# Side-chain swaps in a minibinder against an archaeal SprT-like domain-containing protein

Target, an archaeal SprT-like domain-containing protein: MDDSLQELQQIVLAKMYQLDFAIDKIEKLQKIPLGWLRKDATQRHGVTRFFPGVDLSEGNLSAKDVRKVDLHRALVEEKYLPYGEYVLYHEYCHCLGHAGHGAGFKSLEKMWPDRKSKALGRQLTTELRQRRAKWLWTCPSCKRSHPRRRRSNGKFLCRKCKVYLIDEQGGAN

Starting binder: MDEEEKAFDRLVEELYEEALKLDGPKREEFLFRLEELIDAFDIQEDDEEEIEKDEDALPGEYTISYPPMLGEDQISYKPRKQ

Folding the sequences together gives this model.
């Protein structure tokens, strides 16, 4: 396991211990393989993967049914660390037996003390979409860019500035 | 996906042409909403590509993501595209 990913894991597990999660549950979570999503992922920041054929119902699902958890590499960047801690915690709540977002999951999720880091998640998705976009529709006045798969072809206005957006080629370069 | 993208592109062009028939303020609002539809379609396409390219996925496994992708929290059929 990557050192940065291990450090994030240890921070989250330590915080769960401080939130009175049972030590045996924490030890089971630590045994779950933790890895990276593809570098070019944009919409998924964390993924919990259950083994094929497991019973996903409440009361029958547990950490032993989890094959691995994968995180976006950006979650360990200094800017996104608080969000990365939340995302891993969120996935660990699923690993504790909650495949969906019902009452059991929500009761655990509410225990996490820093909820404001979710805004960083929206910012991360926006940044990643811009890095991967084929086209950027850019306002020449306010300089905002809007990632798209297609060209605007001069048909659309900046909502704020009311000037036509221009097409710029997107991508990492 | 090419045929679906071509069908969507034709629909967008038709909607744009209809918007040009509206009065200035109504035309502007229609076009801003059309832009929002284009963005939503692009997000859906990106989500579908991300799932299709997921090399770590095993056949028949259940996954759940944060943020949730379209359909992941549904209790209904959740097929993987081949």
């Amino acid at each position: 396991m990557d050192d940065s990913l291990q450090e994030l894991q240890q921070i989250v597990l330590a915080k769960m211990y401080q939130l009175d999660f049972a030590i045996d549950k924490i030890e089971k979570l630590q045994k779950i393989p933790l890895g990276w999503l593809r570098k070019d992922a944009t919409q998924r920041h964390g993924v919990t993967r259950f083994f094929p054929g497991v019973d996903l119902s409440e009361g029958n699902l547990s950490a032993k049914d989890v094959r691995k958890v994968d995180l976006h590499r950006a979650l360990v960047e200094e800017k996104y660390l608080p969000y990365g801690e939340y995302v891993l915690y969120h996935e660990y709540c699923h690993c504790l037996g909650h495949a969906g977002h019902g009452a059991g999951f929500k009761s655990l999720e509410k225990m996490w003390p820093d909820r404001k880091s979710k805004a960083l998640g929206r910012q991360l998705t926006t940044e990643l979409r811009q890095r991967r976009a084929k086209w950027l529709w850019t306002c020449p006045s306010c300089k905002r860019s809007h990632p798209r798969r297609r060209r605007s072809n001069g048909k659309f206005l900046c909502r704020k500035c009311k000037v036509y957006l221009i097409d710029e080629q997107g991508g990492a370069n | 996906m090419d045929e679906e993208e071509k069908a969507f592109d034709r629909l967008v062009e038709e909607l744009y042409e209809e918007a040009l028939k509206l009065d200035g303020p109504k035309r502007e609002e229609f076009l801003f909403r059309l832009e929002e539809l284009i963005d939503a379609f692009d997000i859906q396409e990106d989500d579908e590509e991300e799932i299709e390219k997921d090399e770590d996925a095993l056949p028949g496994e259940y996954t759940i993501s944060y943020p949730p992708m379209l359909g992941e929290d549904q209790i209904s059929y959740k097929p993987r595209k081949q």

All structures and binding outcomes here were predicted by computation, not measured.

## Design 1: p.Asp54Leu

With p.Asp54Leu, predicted affinity was much lower than for the parent (the best design so far, here the starting binder). Asp54, in the loop after the binder's second helix, had formed salt bridges with target Arg44 and Arg49. Leucine made no lasting contact and the binder shifted, suggesting that the carboxylate had anchored this loop. The swap was dropped.

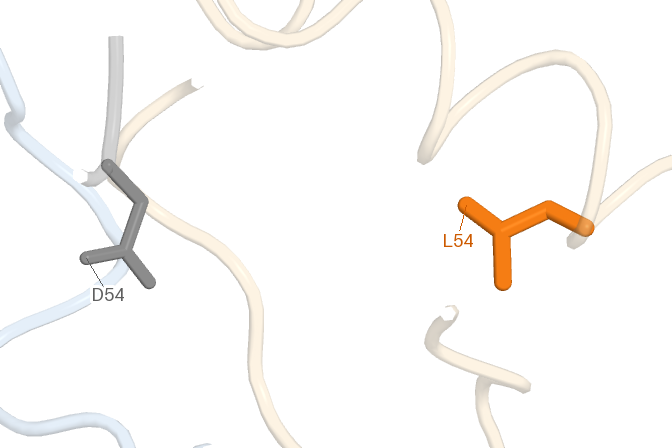
p.Asp54Leu with the old binder laid onto the new pose (old side chain gray, new orange; target residues are blue in close-ups, but none is near enough here). Throughout, dashed lines are the polar contacts of just the one model drawn; the discussion ignores those that don't recur across predictions.

## Design 2: p.Glu61Lys

The p.Glu61Lys swap lowered predicted affinity sharply and was discarded. Just before the binder's strand, Glu61 had paired with target Arg49 and Arg67 and rested against Pro52. The variant could not be placed reliably, plausibly because those arginines repelled lysine.

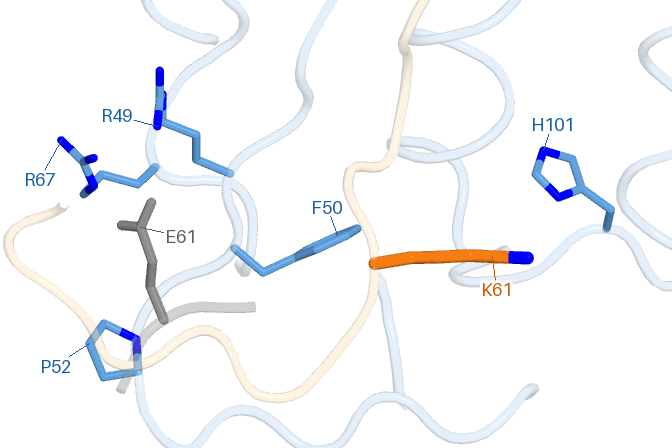
p.Glu61Lys laid onto the parent's pose, with target Arg49, Pro52 and Arg67.

## Design 3: p.Glu35Gln

Predicted affinity was higher with p.Glu35Gln, and this design became the parent. In the binder's second helix, Glu35 had lain against target Trp137 and Phe156 and formed a salt bridge with Arg148. Glutamine kept only the Phe156 contact but added a hydrogen bond to the backbone of target Leu157. Its amide can donate hydrogen bonds, unlike a carboxylate, which may explain the gain.

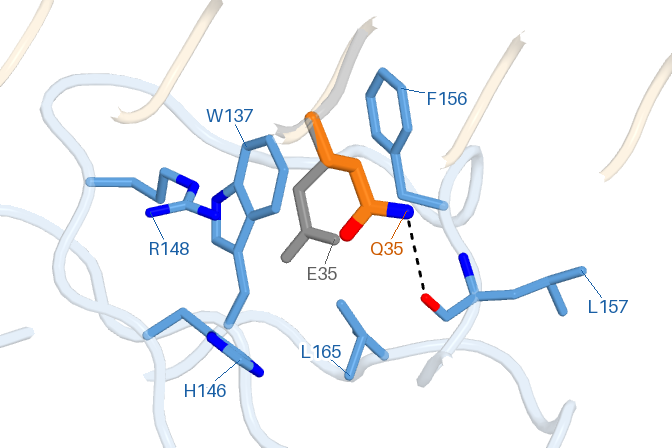
p.Glu35Gln with target Trp137, Arg148, Phe156 and Leu157.

## Design 4: p.Asp9Asn

The p.Asp9Asn swap left predicted affinity essentially unchanged and was not kept. In the binder's first helix, a salt bridge to target Arg150 became a hydrogen bond, so a neutral polar partner apparently sufficed.

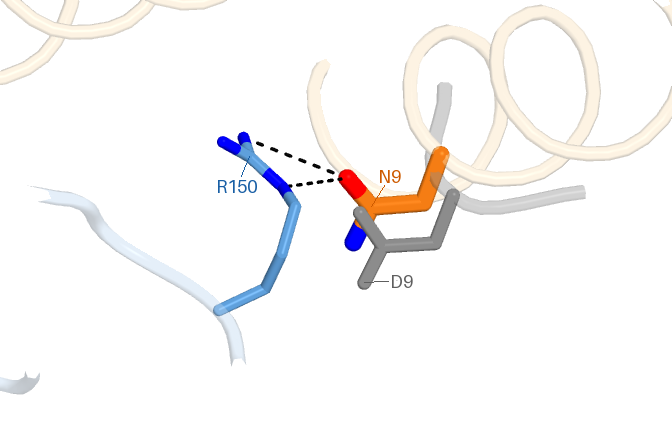
p.Asp9Asn with target Arg150.

## Design 5: p.Gln35Glu/p.Lys53Arg/p.Ser65Val/p.Tyr66Arg

Combining p.Gln35Glu/p.Lys53Arg/p.Ser65Val/p.Tyr66Arg gave much lower predicted affinity, and the parent stood. On the binder's strand, Tyr66 had nestled against target Tyr83, Tyr86, Val87 and His90. Arginine kept the backbone pairing but, of these residues, touched only His90. Val65 lay against target Arg44, as serine had.

The pose shifted, and in the second helix Glu35 paired with target Arg159 instead of Leu157. Arg53 gained a salt bridge to target Asp40 but remained near the like charges of Arg38 and Arg132. Losing the aromatic ring at 66 was a plausible cause, though no swap was isolated.

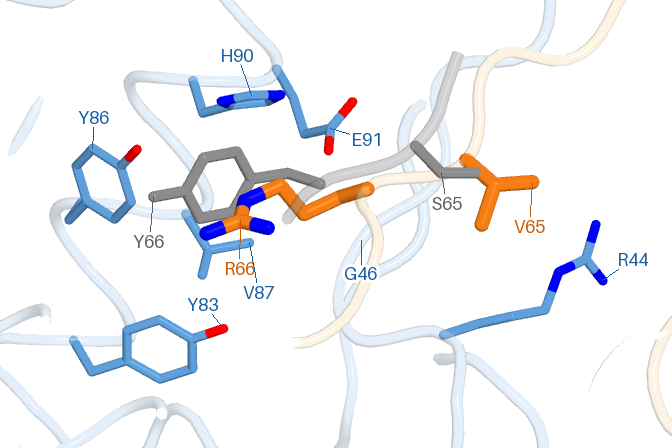
p.Tyr66Arg and p.Ser65Val with target Arg44, Tyr83, Tyr86, Val87 and His90.

## Design 6: p.Phe8Leu/p.Asp42Ala/p.Ile64Phe/p.Tyr66Arg

Predicted affinity fell steeply with p.Phe8Leu/p.Asp42Ala/p.Ile64Phe/p.Tyr66Arg, and the set was rejected. No dependable pose emerged. In the parent's helices, Phe8 had touched target Arg150, while Asp42 had bound both Arg150 and the Arg149 backbone. On the strand, Ile64 had fitted against target Phe50, His94 and Ala99. Arg66 again accompanied a large loss, but the lost Asp42 charge or added bulk at 64 could also have contributed.

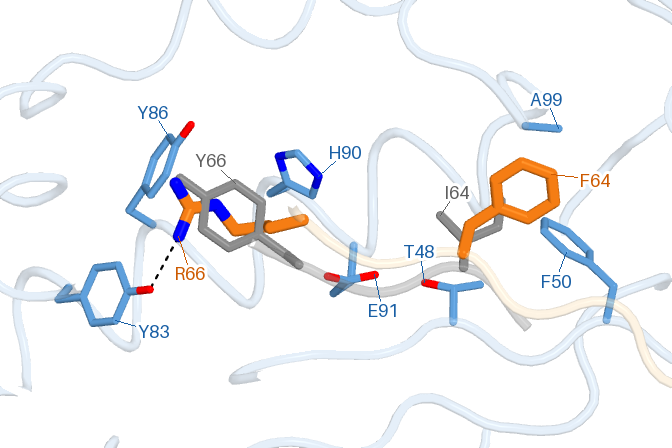
p.Tyr66Arg and p.Ile64Phe with target Phe50, Tyr83, Tyr86, His90 and Ala99.

## Design 7: p.Arg10Glu/p.Gln35Glu/p.Asp47Tyr/p.Asp56Asn

For p.Arg10Glu/p.Gln35Glu/p.Asp47Tyr/p.Asp56Asn, predicted affinity stayed level, so the parent was retained. Binder position 10 made no persistent target contact in either form. Glu35 gave up target Leu157 and returned to Trp137 and Arg148, while Tyr47 traded a hydrogen bond to target Gln43 for packing against Gln43 and Arg44. In the binder's loop, Asn56 replaced a like-charge approach to target Asp70 with a hydrogen bond. These changes may have offset the loss of Gln35.

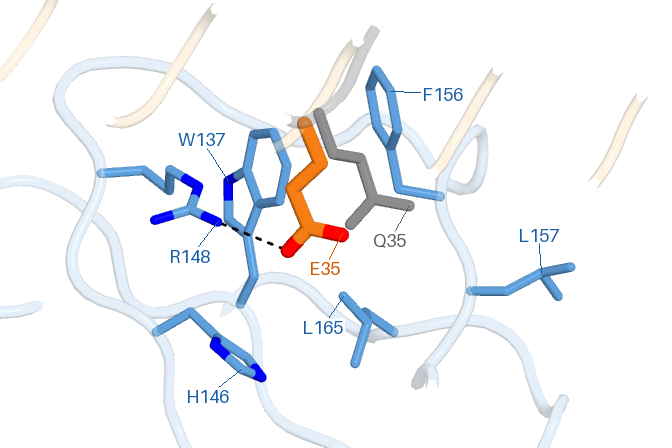
p.Gln35Glu with target Trp137, Arg148, Phe156 and Leu157.

## Design 8: p.Glu50Ser

The p.Glu50Ser swap made little difference to predicted affinity and was set aside. Late in the binder's second helix, Glu50 had hydrogen-bonded to the backbone of target Thr42, Gln43 and Arg44, whereas serine only grazed Ala41. The contacts did not readily explain why this loss was tolerated.

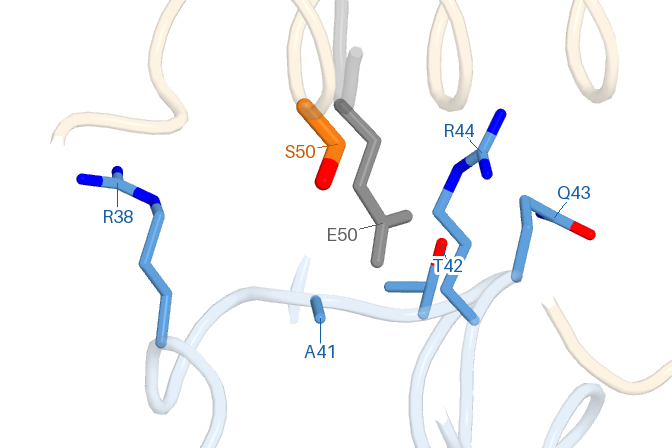
p.Glu50Ser with target Ala41, Thr42, Gln43 and Arg44.

## Design 9: p.Thr63Gln

Predicted affinity held steady with p.Thr63Gln, which was not adopted. On the binder's strand, glutamine preserved threonine's contact with target Val47 and reached far enough to hydrogen-bond to Arg44. Such a bond may gain little over one to water.

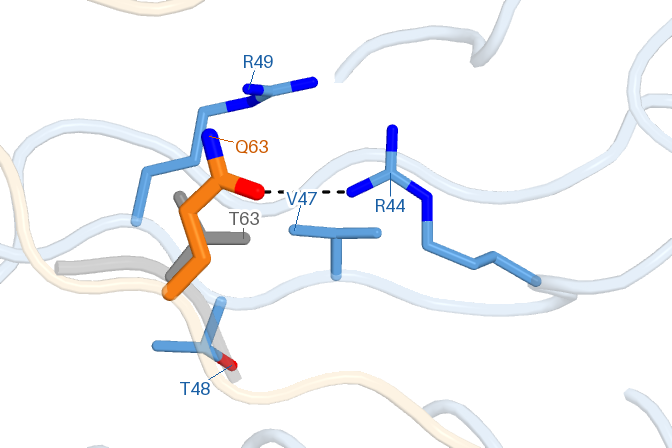
p.Thr63Gln with target Arg44 and Val47.

## Design 10: p.Tyr62Leu

With p.Tyr62Leu, predicted affinity was similar, and the parent remained. Both strand residues paired with the backbone of target Phe50 and leaned on Leu56, so the aromatic ring appeared dispensable.

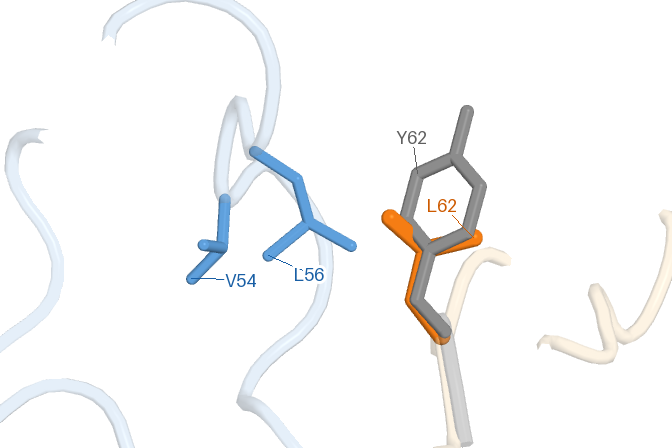
p.Tyr62Leu with target Val54 and Leu56.

## Design 11: p.Ser65Asp

Introducing p.Ser65Asp brought no clear change in predicted affinity, and serine was kept. The strand's aspartate turned a simple contact with target Arg44 into a salt bridge. That arginine already had a partner in binder Asp54, perhaps limiting the benefit.

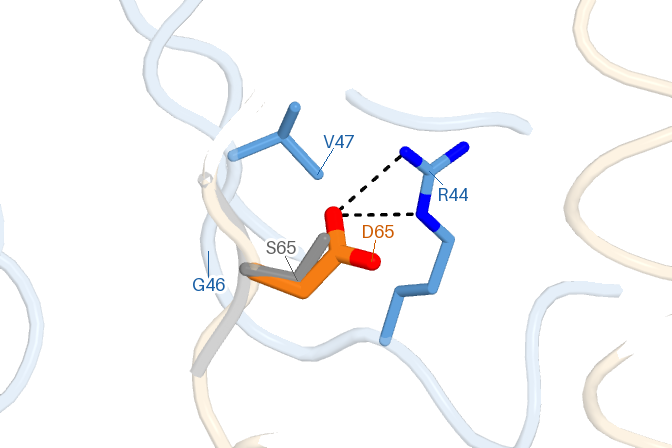
p.Ser65Asp with target Arg44, Gly46 and Val47.

## Design 12: p.Glu28Arg

Predicted affinity was far lower after p.Glu28Arg, and the swap was abandoned. In the binder's second helix, Glu28 had touched target Leu157 and formed a salt bridge with Lys162. The variant's placement was uncertain, but reversing the charge probably turned that attraction into repulsion.

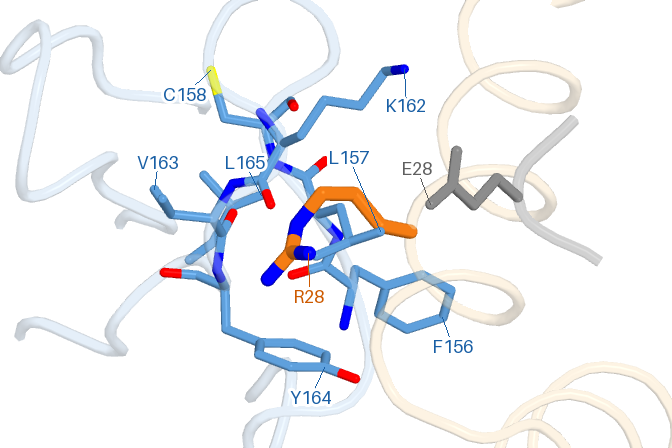
p.Glu28Arg laid onto the parent's pose, with target Phe156, Leu157 and Lys162.

## Design 13: p.Asp9Asn/p.Glu45Met/p.Thr63Gln/p.Tyr66His

Together, p.Asp9Asn/p.Glu45Met/p.Thr63Gln/p.Tyr66His raised predicted affinity, and all were carried into a new parent. On the binder's strand, His66 kept the backbone pairing with target His45 and Gly46 and the packing against Tyr83, Val87 and His90. It lost Tyr86 but gained a hydrogen bond to Tyr83. In the second helix, Met45 lay along target Arg149, as glutamate had.

Binder Asn9 and Gln63 again hydrogen-bonded to target Arg150 and Arg44, respectively. Neither had helped alone, which pointed to His66, Met45 or the combination without separating them.

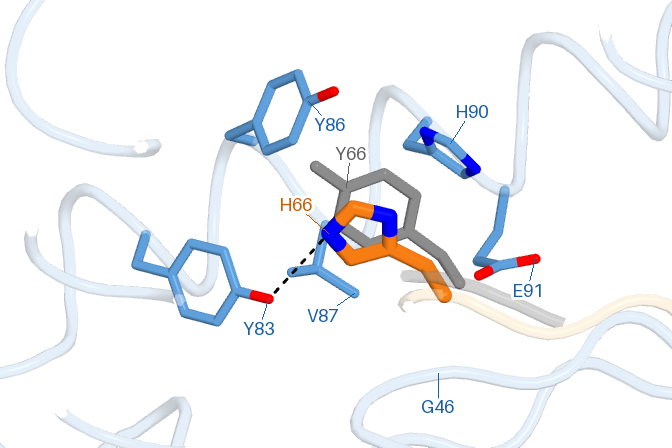
p.Tyr66His with target Tyr83, Tyr86, Val87 and His90.

## Design 14: p.Leu31Asn

The p.Leu31Asn swap barely moved predicted affinity and was not retained. In the binder's second helix, Leu31 had only brushed target Lys155 and Phe156. Asparagine sat against Phe156 and Leu157 and hydrogen-bonded to the backbone of Lys155 and Leu157. The cost of stripping water from its amide may have cancelled any gain.

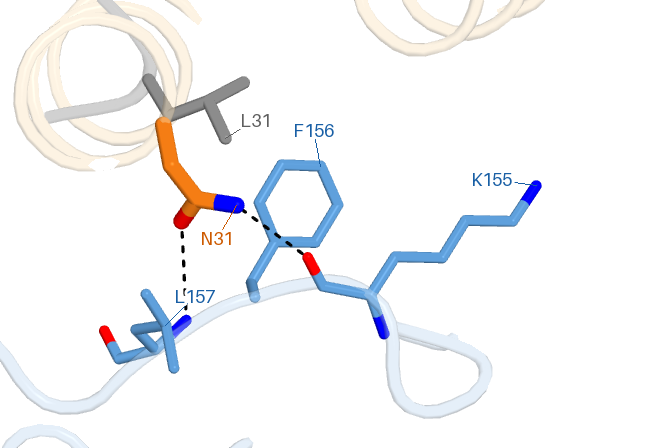
p.Leu31Asn with target Lys155, Phe156 and Leu157.

## Design 15: p.Leu31Val/p.Lys53Glu/p.Ala57Gly/p.Ile64Phe

With p.Leu31Val/p.Lys53Glu/p.Ala57Gly/p.Ile64Phe, predicted affinity was much lower, and the parent stayed. No credible pose was found. Binder Leu31 and loop residue Ala57 had made only glancing contacts, and Glu53 should in principle have eased repulsion from target Arg38. Suspicion therefore fell on binder Phe64, shared with design 6, which may have crowded the site beside target His94. It was never tested alone.

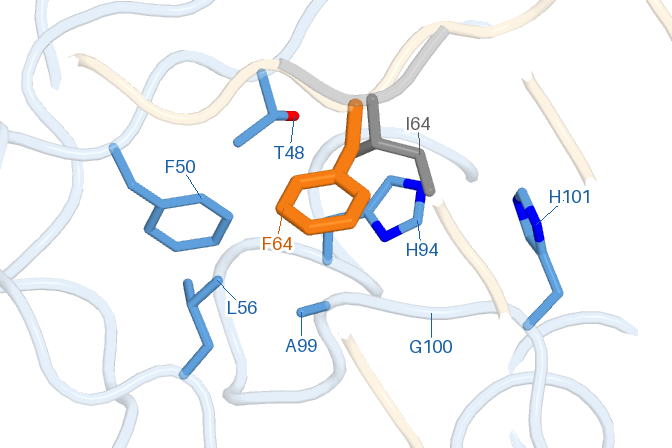
p.Ile64Phe with target Thr48, Phe50, His94 and Ala99.

## The resulting binder

Design 13 was the best overall, carrying p.Asp9Asn/p.Glu35Gln/p.Glu45Met/p.Thr63Gln/p.Tyr66His. Its predicted affinity was much higher than the starting binder's, and its interface was modelled with confidence.

Final binder: MDEEEKAFNRLVEELYEEALKLDGPKREEFLFRLQELIDAFDIQMDDEEEIEKDEDALPGEYQISHPPMLGEDQISYKPRKQ

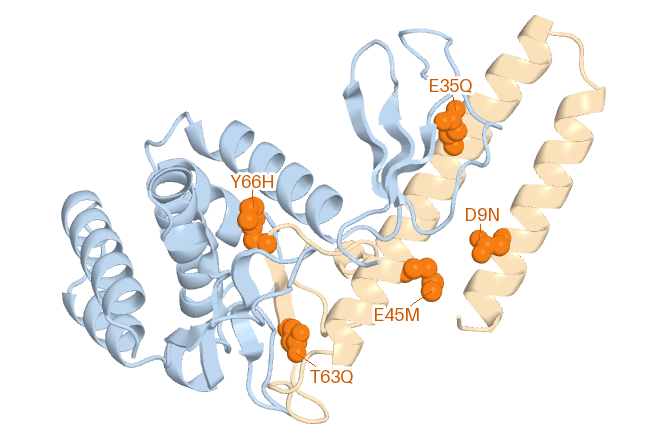
The final complex, with the target pale blue, the binder pale orange and side chains that differ from the start as orange spheres.

## What the predictions favored

The predictions favored acidic side chains at binder positions 28, 54 and 61, facing target Lys162, Arg44, Arg49 and Arg67. Binder Phe32, Leu34 and Ile38, which were never varied, supplied hydrophobic contact around target Trp137, Phe156 and Leu157. Beside them, glutamine at 35 was preferred to glutamate when compared alone.

Binder residues 62, 64 and 66 paired backbone to backbone with the target's strand from His45 to Phe50. The better models kept isoleucine at 64 and a ring, histidine or tyrosine, at 66 against target Tyr83, Val87 and His90. Binder positions 9, 31, 50, 62, 63 and 65 tolerated single swaps, and extra polar contacts there brought no clear predicted gain on their own.

The clearest changes to avoid were positive charge at 28 or 61 and leucine in place of Asp54. Phe64 and Arg66 also looked unfavorable, although both appeared only alongside other swaps.